# Designing a minibinder against an MPN domain

A surface that mixes oily and polar groups poses a double problem: a binder must cover the nonpolar side chains without leaving charges or hydrogen-bonding groups stranded away from water. The site on this MPN domain-containing protein from Gemmataceae was such a surface, built from helices, strands and loops. The structures and all effects on binding described here were computed by a prediction model, not measured in a laboratory.

Target: MSPFERLVIPAPLLDEVVAHARDTLPHECCGLLAGRIADGSGTASVRYAIRNDAASETEYATNARDMLSAFRAMRDGGLELLAIYHSHPTSAPVPSRRDLASNTYGETASHLIVGFAATEPVVRAWWLTETGYREVELRVDTNDRSERS

Starting minibinder: MEERISFSELLNDLVIQFFIELFKMLDNGYSKESVYELFQKYVKKAKHEQIKAFLKRLYELFIEEYPDIQ

Folding the sequences together gives this model.
């Protein structure tokens, strides 16, 4: 059973994910979303961009440092990992055969994909399983600035 | 004949599970030996050489940031 069936994300935070993906084109971007799990929902509150170390003499140092920093920040803030996100620079936001082959444990974190099959990107979230994938209900929260009405 | 894995394939569920276990260990108690053994466990589990290289590099950086573990 997955830790949550719904991923709630503030609109500004989703905008950051999309901007990261767009600014990284034509290459893939990756990152993490963290927050809290309650009542069948994961509510994202922070994003951690993970930079790709292109072939360099310090191979993986940037990837590893960004991951360590993110997990330390999650620990210090009492946050849980909710999603790993990545982009599909030219395809739909649906898990690819390669995405499934790389992810066989299924319940570690959900996967949020930003797809650029069309000019306007589309974002969808998934639980990956040994036999396929199952969509997570993605809910964009737009209420963060208003007093109650 | 091994092809390079993509960026999203490098940060796969094995690597993520490793980080979750690592930080859980830091919260629950650890030693030089238990940290090293955890890294070695995941290096052995990894099927791609690029993931092994990532984990080995991560160990070097981790030791620098957590100097009580050497």
């Amino acid at each position: 059973m997955s830790p949550f069936e719904r991923l709630v994300i503030p609109a500004p935070l989703l905008d950051e994910v999309v901007a990261h993906a767009r600014d990284t084109l034509p290459h893939e971007c990756c990152g993490l979303l963290a927050g809290r799990i309650a009542d069948g929902s994961g509510t994202a509150s922070v994003r951690y961009a993970i930079r790709n170390d292109a072939a360099s003499e310090t191979e993986y140092a940037t990837n590893a440092r960004d991951m360590l920093s993110a997990f330390r920040a999650m620990r210090d803030g009492g946050l849980e990992l909710l999603a790993i996100y990545h982009s599909h620079p030219t395809s739909a936001p649906v898990p690819s055969r390669r995405d499934l082959a790389s992810n066989t444990y299924g319940e570690t974190a959900s996967h949020l994909i930003v797809g650029f099959a069309a000019t306007e990107p589309v974002v969808r979230a998934w639980w990956l399983t040994e036999t396929g994938y199952r969509e997570v209900e993605l809910r964009v929260d737009t209420n963060d600035r208003s007093e109650r009405s | 004949m091994e092809e390079r894995i993509s960026f999203s394939e490098l940060l796969n569920d094995l690597v993520i599970q490793f980080f979750i276990e690592l930080f859980k260990m830091l919260d629950n108690g650890y030693s030089k030996e238990s940290v090293y053994e955890l890294f070695q466990k995941y290096v052995k589990k990894a099927k791609h050489e690029q993931i092994k290289a990532f984990l080995k590099r991560l160990y070097e950086l981790f030791i620098e940031e957590y100097p009580d573990i050497q």

The 70-residue binder met the target through its N-terminal loop (including positions 3–12), helix 1 (including 13–27) and helix 3 (including 50–65). Each variant carried three binder mutations and was compared with the template, the best design up to that point, so no outcome could be assigned to one mutation alone.

1. The first variant combined S8T, I16V and L26P. S8 had hydrogen-bonded to target E28, I16 had rested against target I84 and T108, and L26 had grazed target R75. The predicted consequence was weakened binding, and the template was kept. T8 still bonded to E28 but lost the backbone hydrogen bond, while the shorter V16 exchanged T108 for target L81. Proline, which lacks an amide hydrogen, may also have disturbed helix 1.

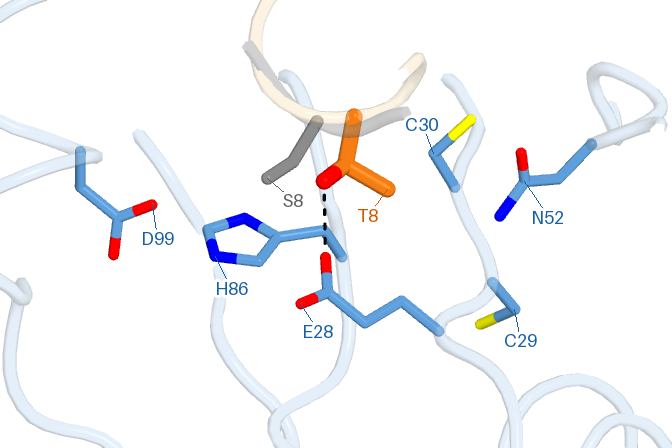
S8T is shown near target E28, C30 and H86, with the old side chain gray, the new one orange and target residues blue. Each close-up shows one of several predicted models, with close polar atoms joined by dashes; the description keeps to bonds found in a majority of the models.

2. L10K, I16Q and F23Y altered residues that had touched, respectively, target Y60, target I84 and T108, and target L68, F71, R72 and R75. In the model, this variant behaved as a severely compromised binder and was discarded. K10 still reached Y60, but Y23 lost L68 and F71. Q16 placed an amide beside target L81, where it probably found little to replace its hydrogen bonds to water.

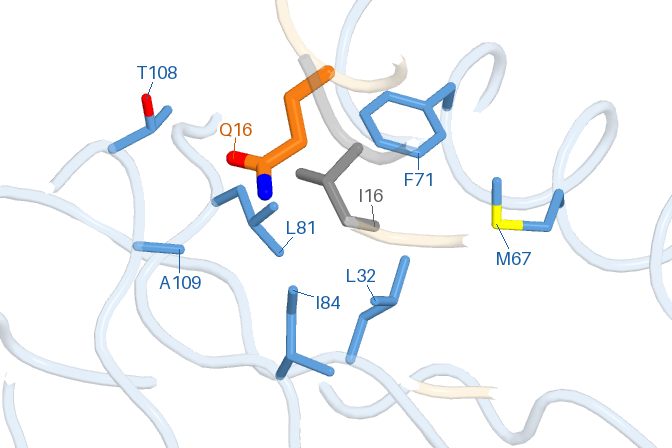
I16Q is shown among target L81, I84 and T108.

3. Next came I16E, L61F and E65W. I16 had adjoined target I84 and T108, L61 had met target A61, and E65 had paired with target R72. Modeling suggested a large loss of affinity, and the template stood. No reliable complex emerged, so the new contacts were unknown. Burying a carboxylate, crowding helix 3 and removing a salt bridge were all plausible costs.

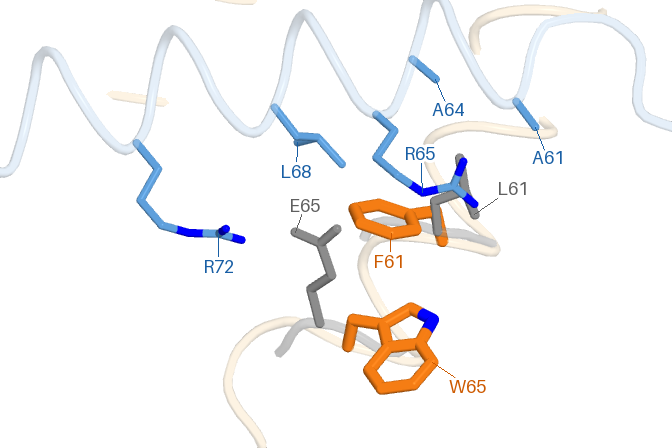
L61F and E65W are laid onto the earlier design's pose, near target A61, L68 and R72.

4. S8K, D13K and L61D replaced residues that had hydrogen-bonded to target E28, hydrogen-bonded to target N103 and touched target A61, respectively. This variant was predicted to bind far more loosely and was dropped. K8 formed salt bridges with target E28 and D99, and D61 with target R65, but the hydrogen bonds to E28 and N103 disappeared as K13 turned to target S102 and Y105. Ion pairs must repay the cost of shedding water, and these may not have done so.

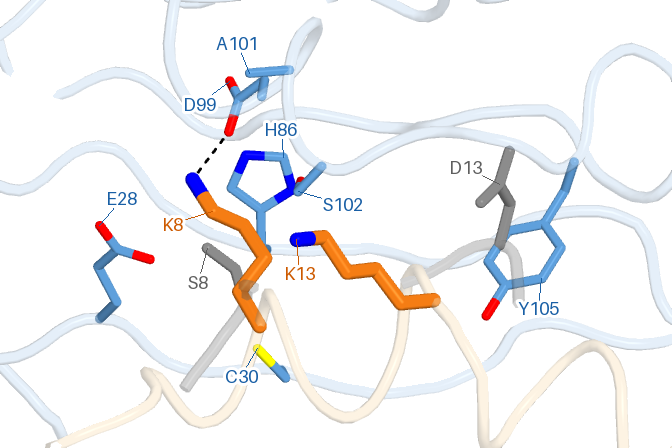
D13K and S8K are shown with target E28, D99, S102 and Y105.

5. N12E, Q17N and F23Y changed residues that had met target S102, brushed target T108 and covered target L68, F71, R72 and R75, respectively. With these mutations, the binder was expected to bind worse, and none was retained. E12 kept S102 and N17 hydrogen-bonded to T108, but Y23 again lost L68. The added hydroxyl possibly displaced the ring from its nonpolar seat.

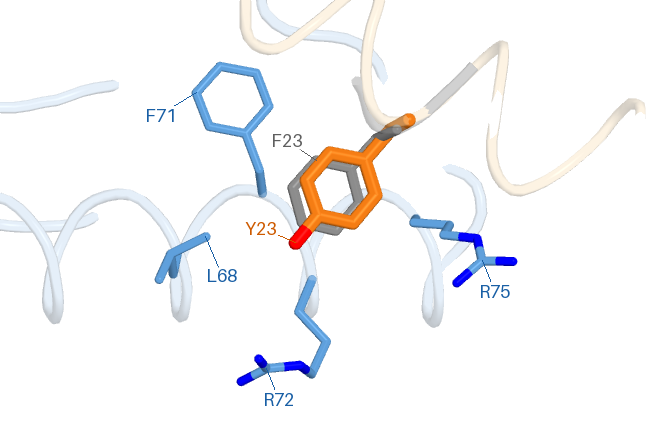
F23Y is shown with target L68, F71, R72 and R75.

6. In the variant F19W, F23I, R57K, both phenylalanines had lain against target L68 and F71, with F19 also reaching target M67, while R57 had run along target Y60 and A61. The computed consequence was greatly weakened binding, so the template remained. K57 kept its partners, but W19 lost M67, and I23 lost L68 and target R72. Enlarging one residue while shrinking the next along the helix face probably spoiled the fit.

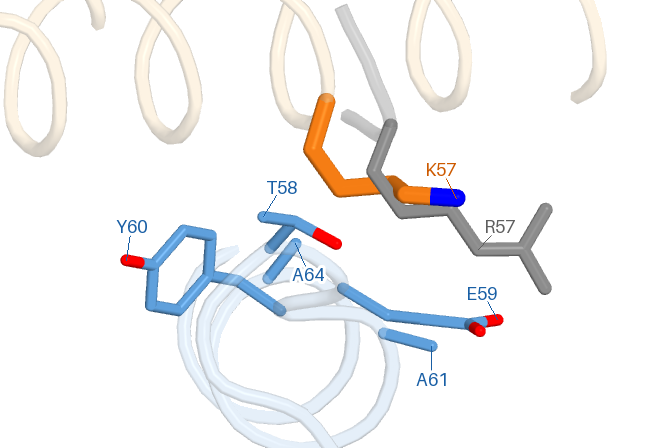
R57K is shown beside target Y60 and A61.

7. S6N, D13Q and L58Y were tested together. S6 had only skimmed target E28 and R98, D13 had bonded to target N103, and L58 had touched target A64 and L68. The variant behaved as a poorer binder in the prediction and was set aside. N6 gained a hydrogen bond to E28, but Q13 left N103 for target S102, and Y58 traded L68 for target M67. Glutamine may have been too long for position 13.

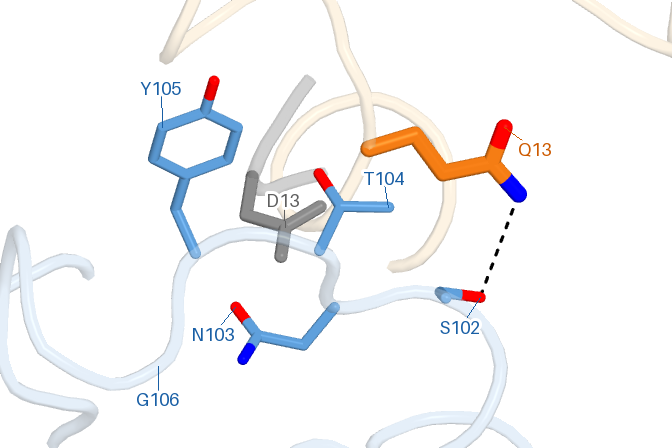
D13Q is shown beside target S102, N103 and Y105.

8. I16F, F19W and F62Y enlarged three side chains. I16 had contacted target I84 and T108, F19 had contacted target M67, L68 and F71, and F62 had just reached L68. Modeling indicated that affinity fell sharply, and the variant was rejected. F16 spread across target L32, M67, F71, L81, I84 and Y105, and Y62 settled against L68. However, W19 lost M67, and binder F23 lost L68 and target R72. The larger rings probably crowded the interface, so more contact need not have meant a better fit.

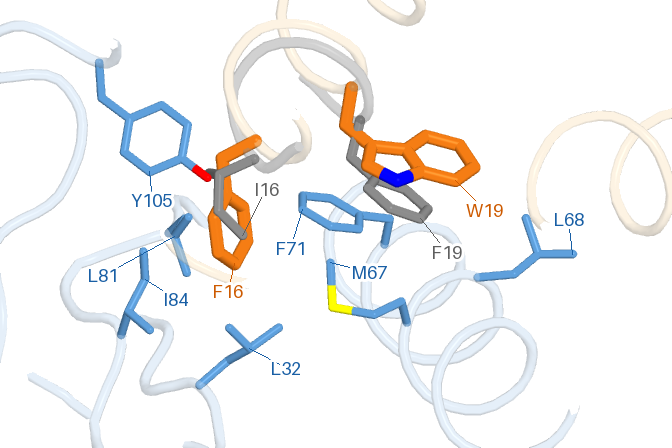
I16F and F19W are shown among target L32, M67, F71 and I84.

9. L10H, N12H and D13T replaced residues that had engaged target Y60, S102 and N103, respectively. Predicted binding was looser, leaving the template unchanged. H12 hydrogen-bonded to target H111, but H10 made no lasting contact and T13 only skirted the target loop around N103. One new bond apparently did not offset the loosening on either side.

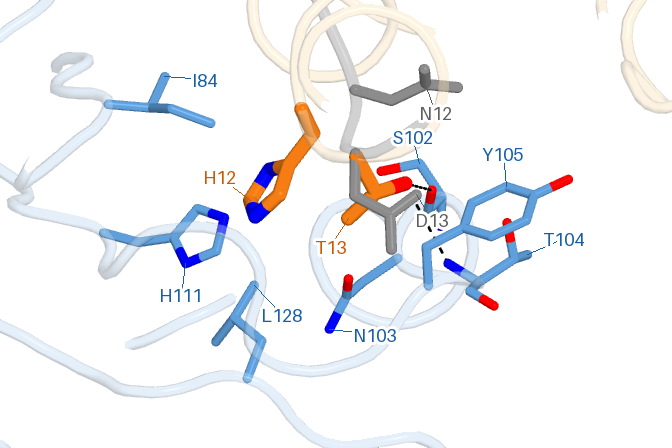
D13T and N12H are shown near target N103, Y105 and H111.

10. The next mutations were R4K, M25A and F54L. R4 had brushed target Y60 and R98, M25 had lacked a regular partner, and F54 had touched target Y60, N63 and A64. The resulting binder was expected to bind about equally well, and the template was kept. K4 paired with target E57, A25 stayed clear of the target, and L54 retained only Y60. An aromatic ring at position 54 thus appeared dispensable.

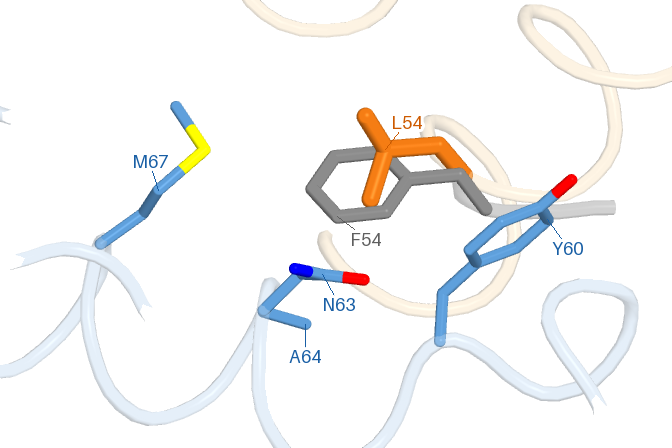
F54L is shown with target Y60, N63, A64 and M67.

11. F7H, L11A and L26H followed. F7 had nestled among target C29, C30, I50, R51 and N52, L11 had met target I50 and M67, and L26 had grazed target R75. The modeled consequence was weaker binding, and the mutations were dropped. H7 kept its neighbors and added hydrogen bonds to target N63 and the I50 backbone, while H26 remained peripheral. A11 lost both partners, and the gap it presumably left may have outweighed those bonds.

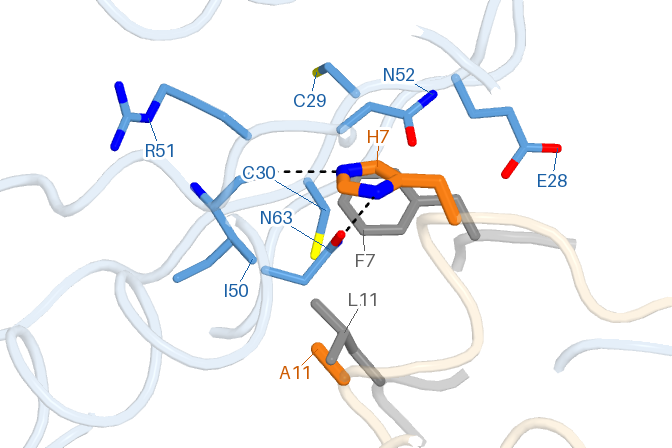
F7H and L11A are shown near target C30, I50, N52 and N63.

12. R4H, L26Y and R57I changed two marginal residues, near target R98 and R75, and one that had lain along target Y60 and A61. This variant behaved as a compromised binder in the model and was not adopted. H4 made a backbone hydrogen bond with R98, Y26 leaned on R75, and I57 kept both partners. These contacts did not explain the decline, although binder E65 also lost its salt bridge to target R72.

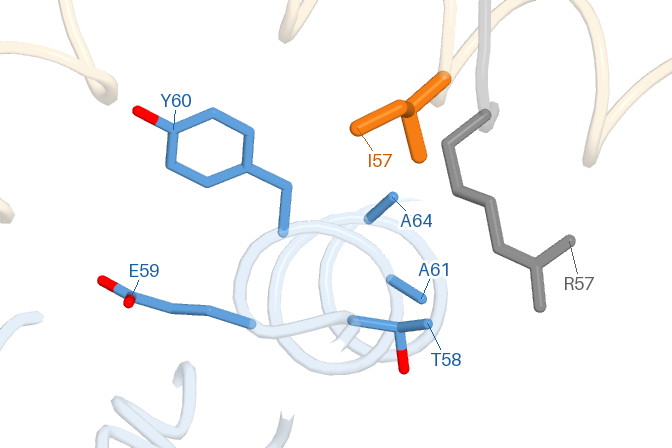
R57I is shown beside target Y60 and A61.

13. D13N, L14F and F19L all fell in helix 1. D13 had bonded to target N103, L14 had touched target Y105, and F19 had covered target M67, L68 and F71. Modeling suggested that the binder gained affinity, and this variant became the template. N13 kept N103 and added hydrogen bonds to target H111 and the backbone of target G106. Asparagine is about the size of aspartate but is neutral and can donate hydrogen bonds, which probably suited this loop. F14 against Y105, and the smaller L19 against M67 and F71, may also have contributed.

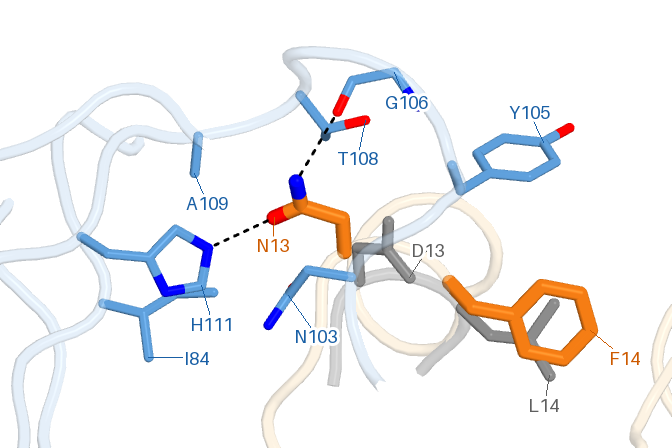
D13N and L14F are shown with target N103, Y105, G106 and H111.

14. The new template received I16M, Q17E and L61I. Here I16 had touched target F71, L81, I84 and T108, Q17 had met target Y105 and bonded to T108, and L61 had contacted target A64, R65 and L68. Predicted binding was about as tight as before, so the template stayed. M16 reached target L32 and M67, and I61 kept the same partners, but E17 lost Y105 and the hydrogen bond. Gains and losses may have canceled.

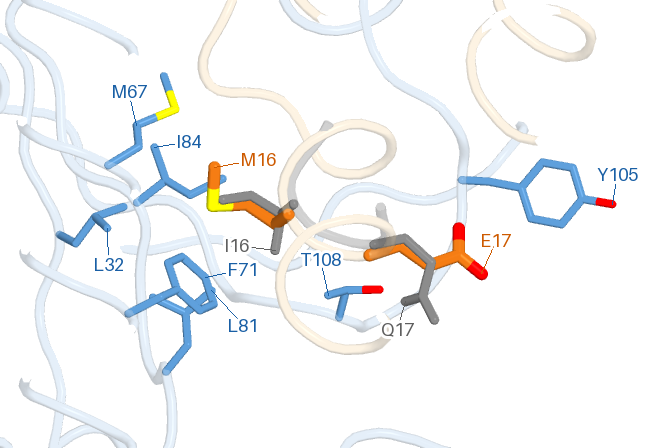
I16M and Q17E are shown with target L32, F71, I84 and T108.

15. S6T, F54P and L61V replaced residues that had bonded to target E28, touched target Y60, N63 and A64, and touched target A64, R65 and L68, respectively. So mutated, the binder was expected to bind worse, and it was discarded. T6 left E28 for target R98, V61 kept its partners, and P54 retained only Y60. Leucine at 54 had been tolerated with that same reduced contact, so proline may instead have distorted helix 3.

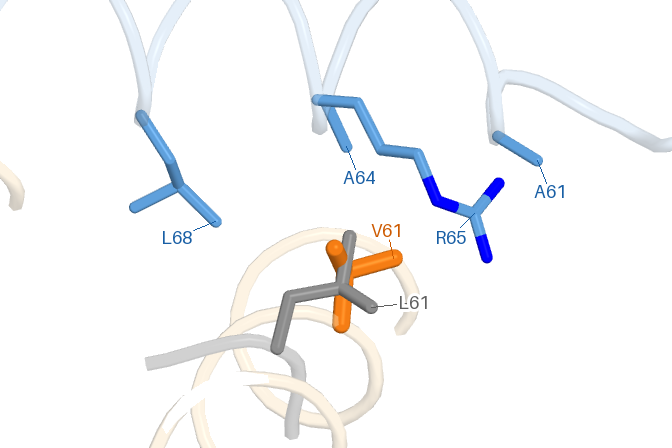
L61V is shown near target A64, R65 and L68.

16. L11W, N13S and I20Y came next. L11 had met target C30, I50 and M67, N13 had bonded to target N103, G106 and H111, and I20 had brushed target F71 and T108. The predicted consequence was weakened binding, and the template stood. Y20 touched T108, and W11 kept its partners, but nearby binder F7 lost target E28 and C29, possibly through crowding. S13 made none of asparagine's hydrogen bonds and was probably too short.

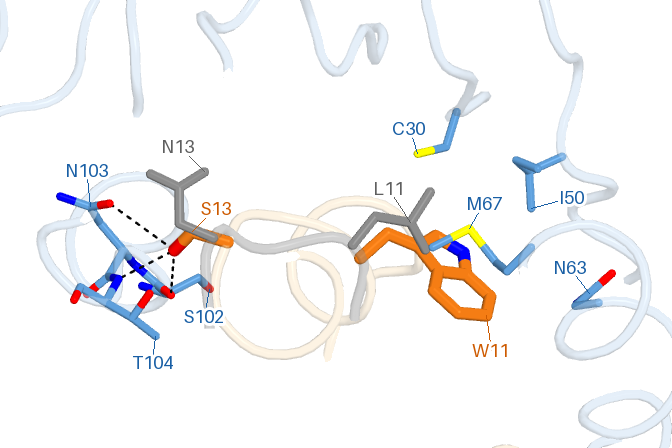
N13S and L11W are shown near target C30, I50, M67 and N103.

17. In the variant N13R, E21W, D27E, N13 had bonded to target N103, G106 and H111, E21 had lacked a steady partner, and D27 had paired with target R75. The variant behaved as a weaker binder in the calculation and was rejected. R13 touched only target Y105, W21 found no partner, and E27 lost the salt bridge despite keeping its charge. Both polar sites seemed sensitive to side-chain length.

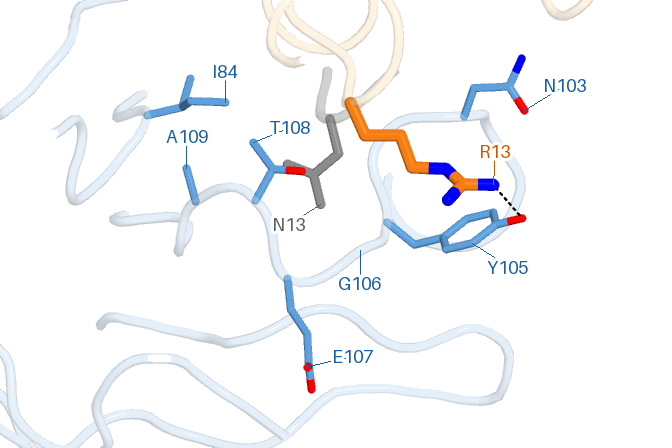
N13R is shown near target N103, Y105 and G106.

18. I5L, I16M and F54L exchanged nonpolar residues. I5 had skimmed target R98, I16 had touched target F71, L81, I84 and T108, and F54 had met target Y60, N63 and A64. Modeling suggested a gain in affinity, and the variant became the template. L5 stayed marginal, M16 extended to target L32, and L54 contacted Y60 and target M67. Flexible methionine plausibly filled the pocket without a ring's bulk. Yet I16M and F54L had each appeared in variants with unchanged predicted binding, so any benefit probably depended on the accompanying residues.

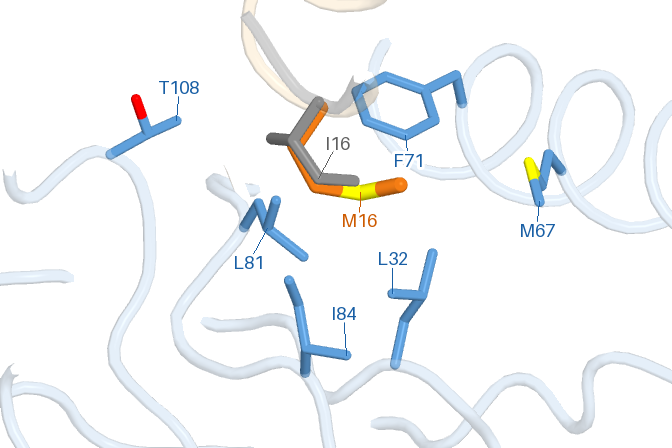
I16M is shown among target L32, F71, L81 and I84.

19. L11M, Q17E and I20K altered residues that had contacted, respectively, target C30, I50, M67 and I84, target Y105 and T108, and target F71. The variant was predicted to bind much like the template, which was retained. M11 kept all but I84, E17 hydrogen-bonded to T108, and K20 touched F71 and T108. Positions 17 and 20 probably had enough access to water to accept charge.

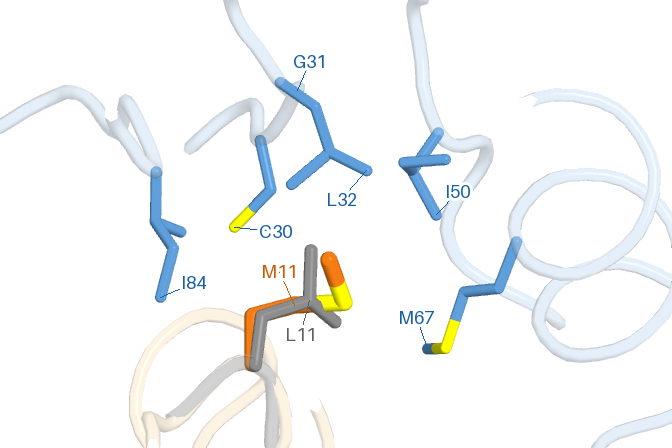
L11M is shown with target C30, I50, M67 and I84.

The best design overall was variant 18, which carried I5L, D13N, L14F, I16M, F19L and F54L. It was predicted to bind better than the starting design, through a confidently modeled interface.

Final minibinder: MEERLSFSELLNNFVMQFLIELFKMLDNGYSKESVYELFQKYVKKAKHEQIKALLKRLYELFIEEYPDIQ

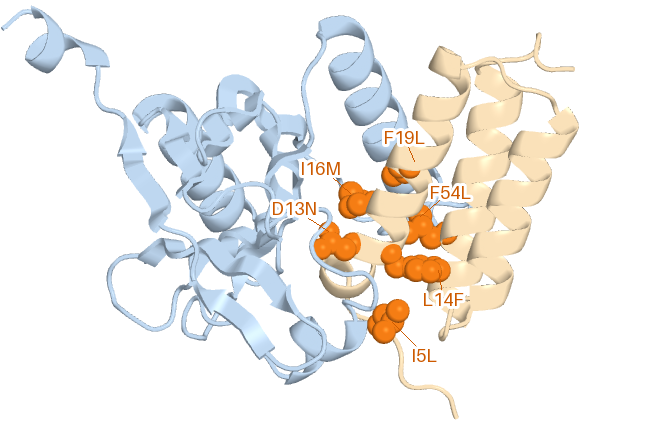
The final complex is shown with the target pale blue, the binder pale orange and the side chains that differ from the start as orange spheres.

The predictions favored a nonpolar core of moderately sized side chains. At binder position 11, leucine or methionine suited target C30, I50 and M67. Methionine or isoleucine at 16 suited target F71, L81 and I84, and leucine or phenylalanine at 19 suited target M67 and F71. F23 covered target L68 through R75, while leucines at 54, 58 and 61 lined the target surface from Y60 to L68.

Around this core, the predictions favored polar groups of the right reach, notably asparagine at 13 for the target loop from N103 to A109. The best design also kept S8 at target E28, F7 beside target C29 and C30, and salt bridges from binder E9, D27 and E65 to target R98, R75 and R72. Although the mutations were never tested singly, the predictions argued against polar or aromatic residues at 16, tryptophan at 11 or 19, tyrosine at 23, longer or shorter side chains at 13, and proline in the contacting helices. Added salt bridges or hydrogen bonds did not ensure better predicted binding when existing contacts were lost.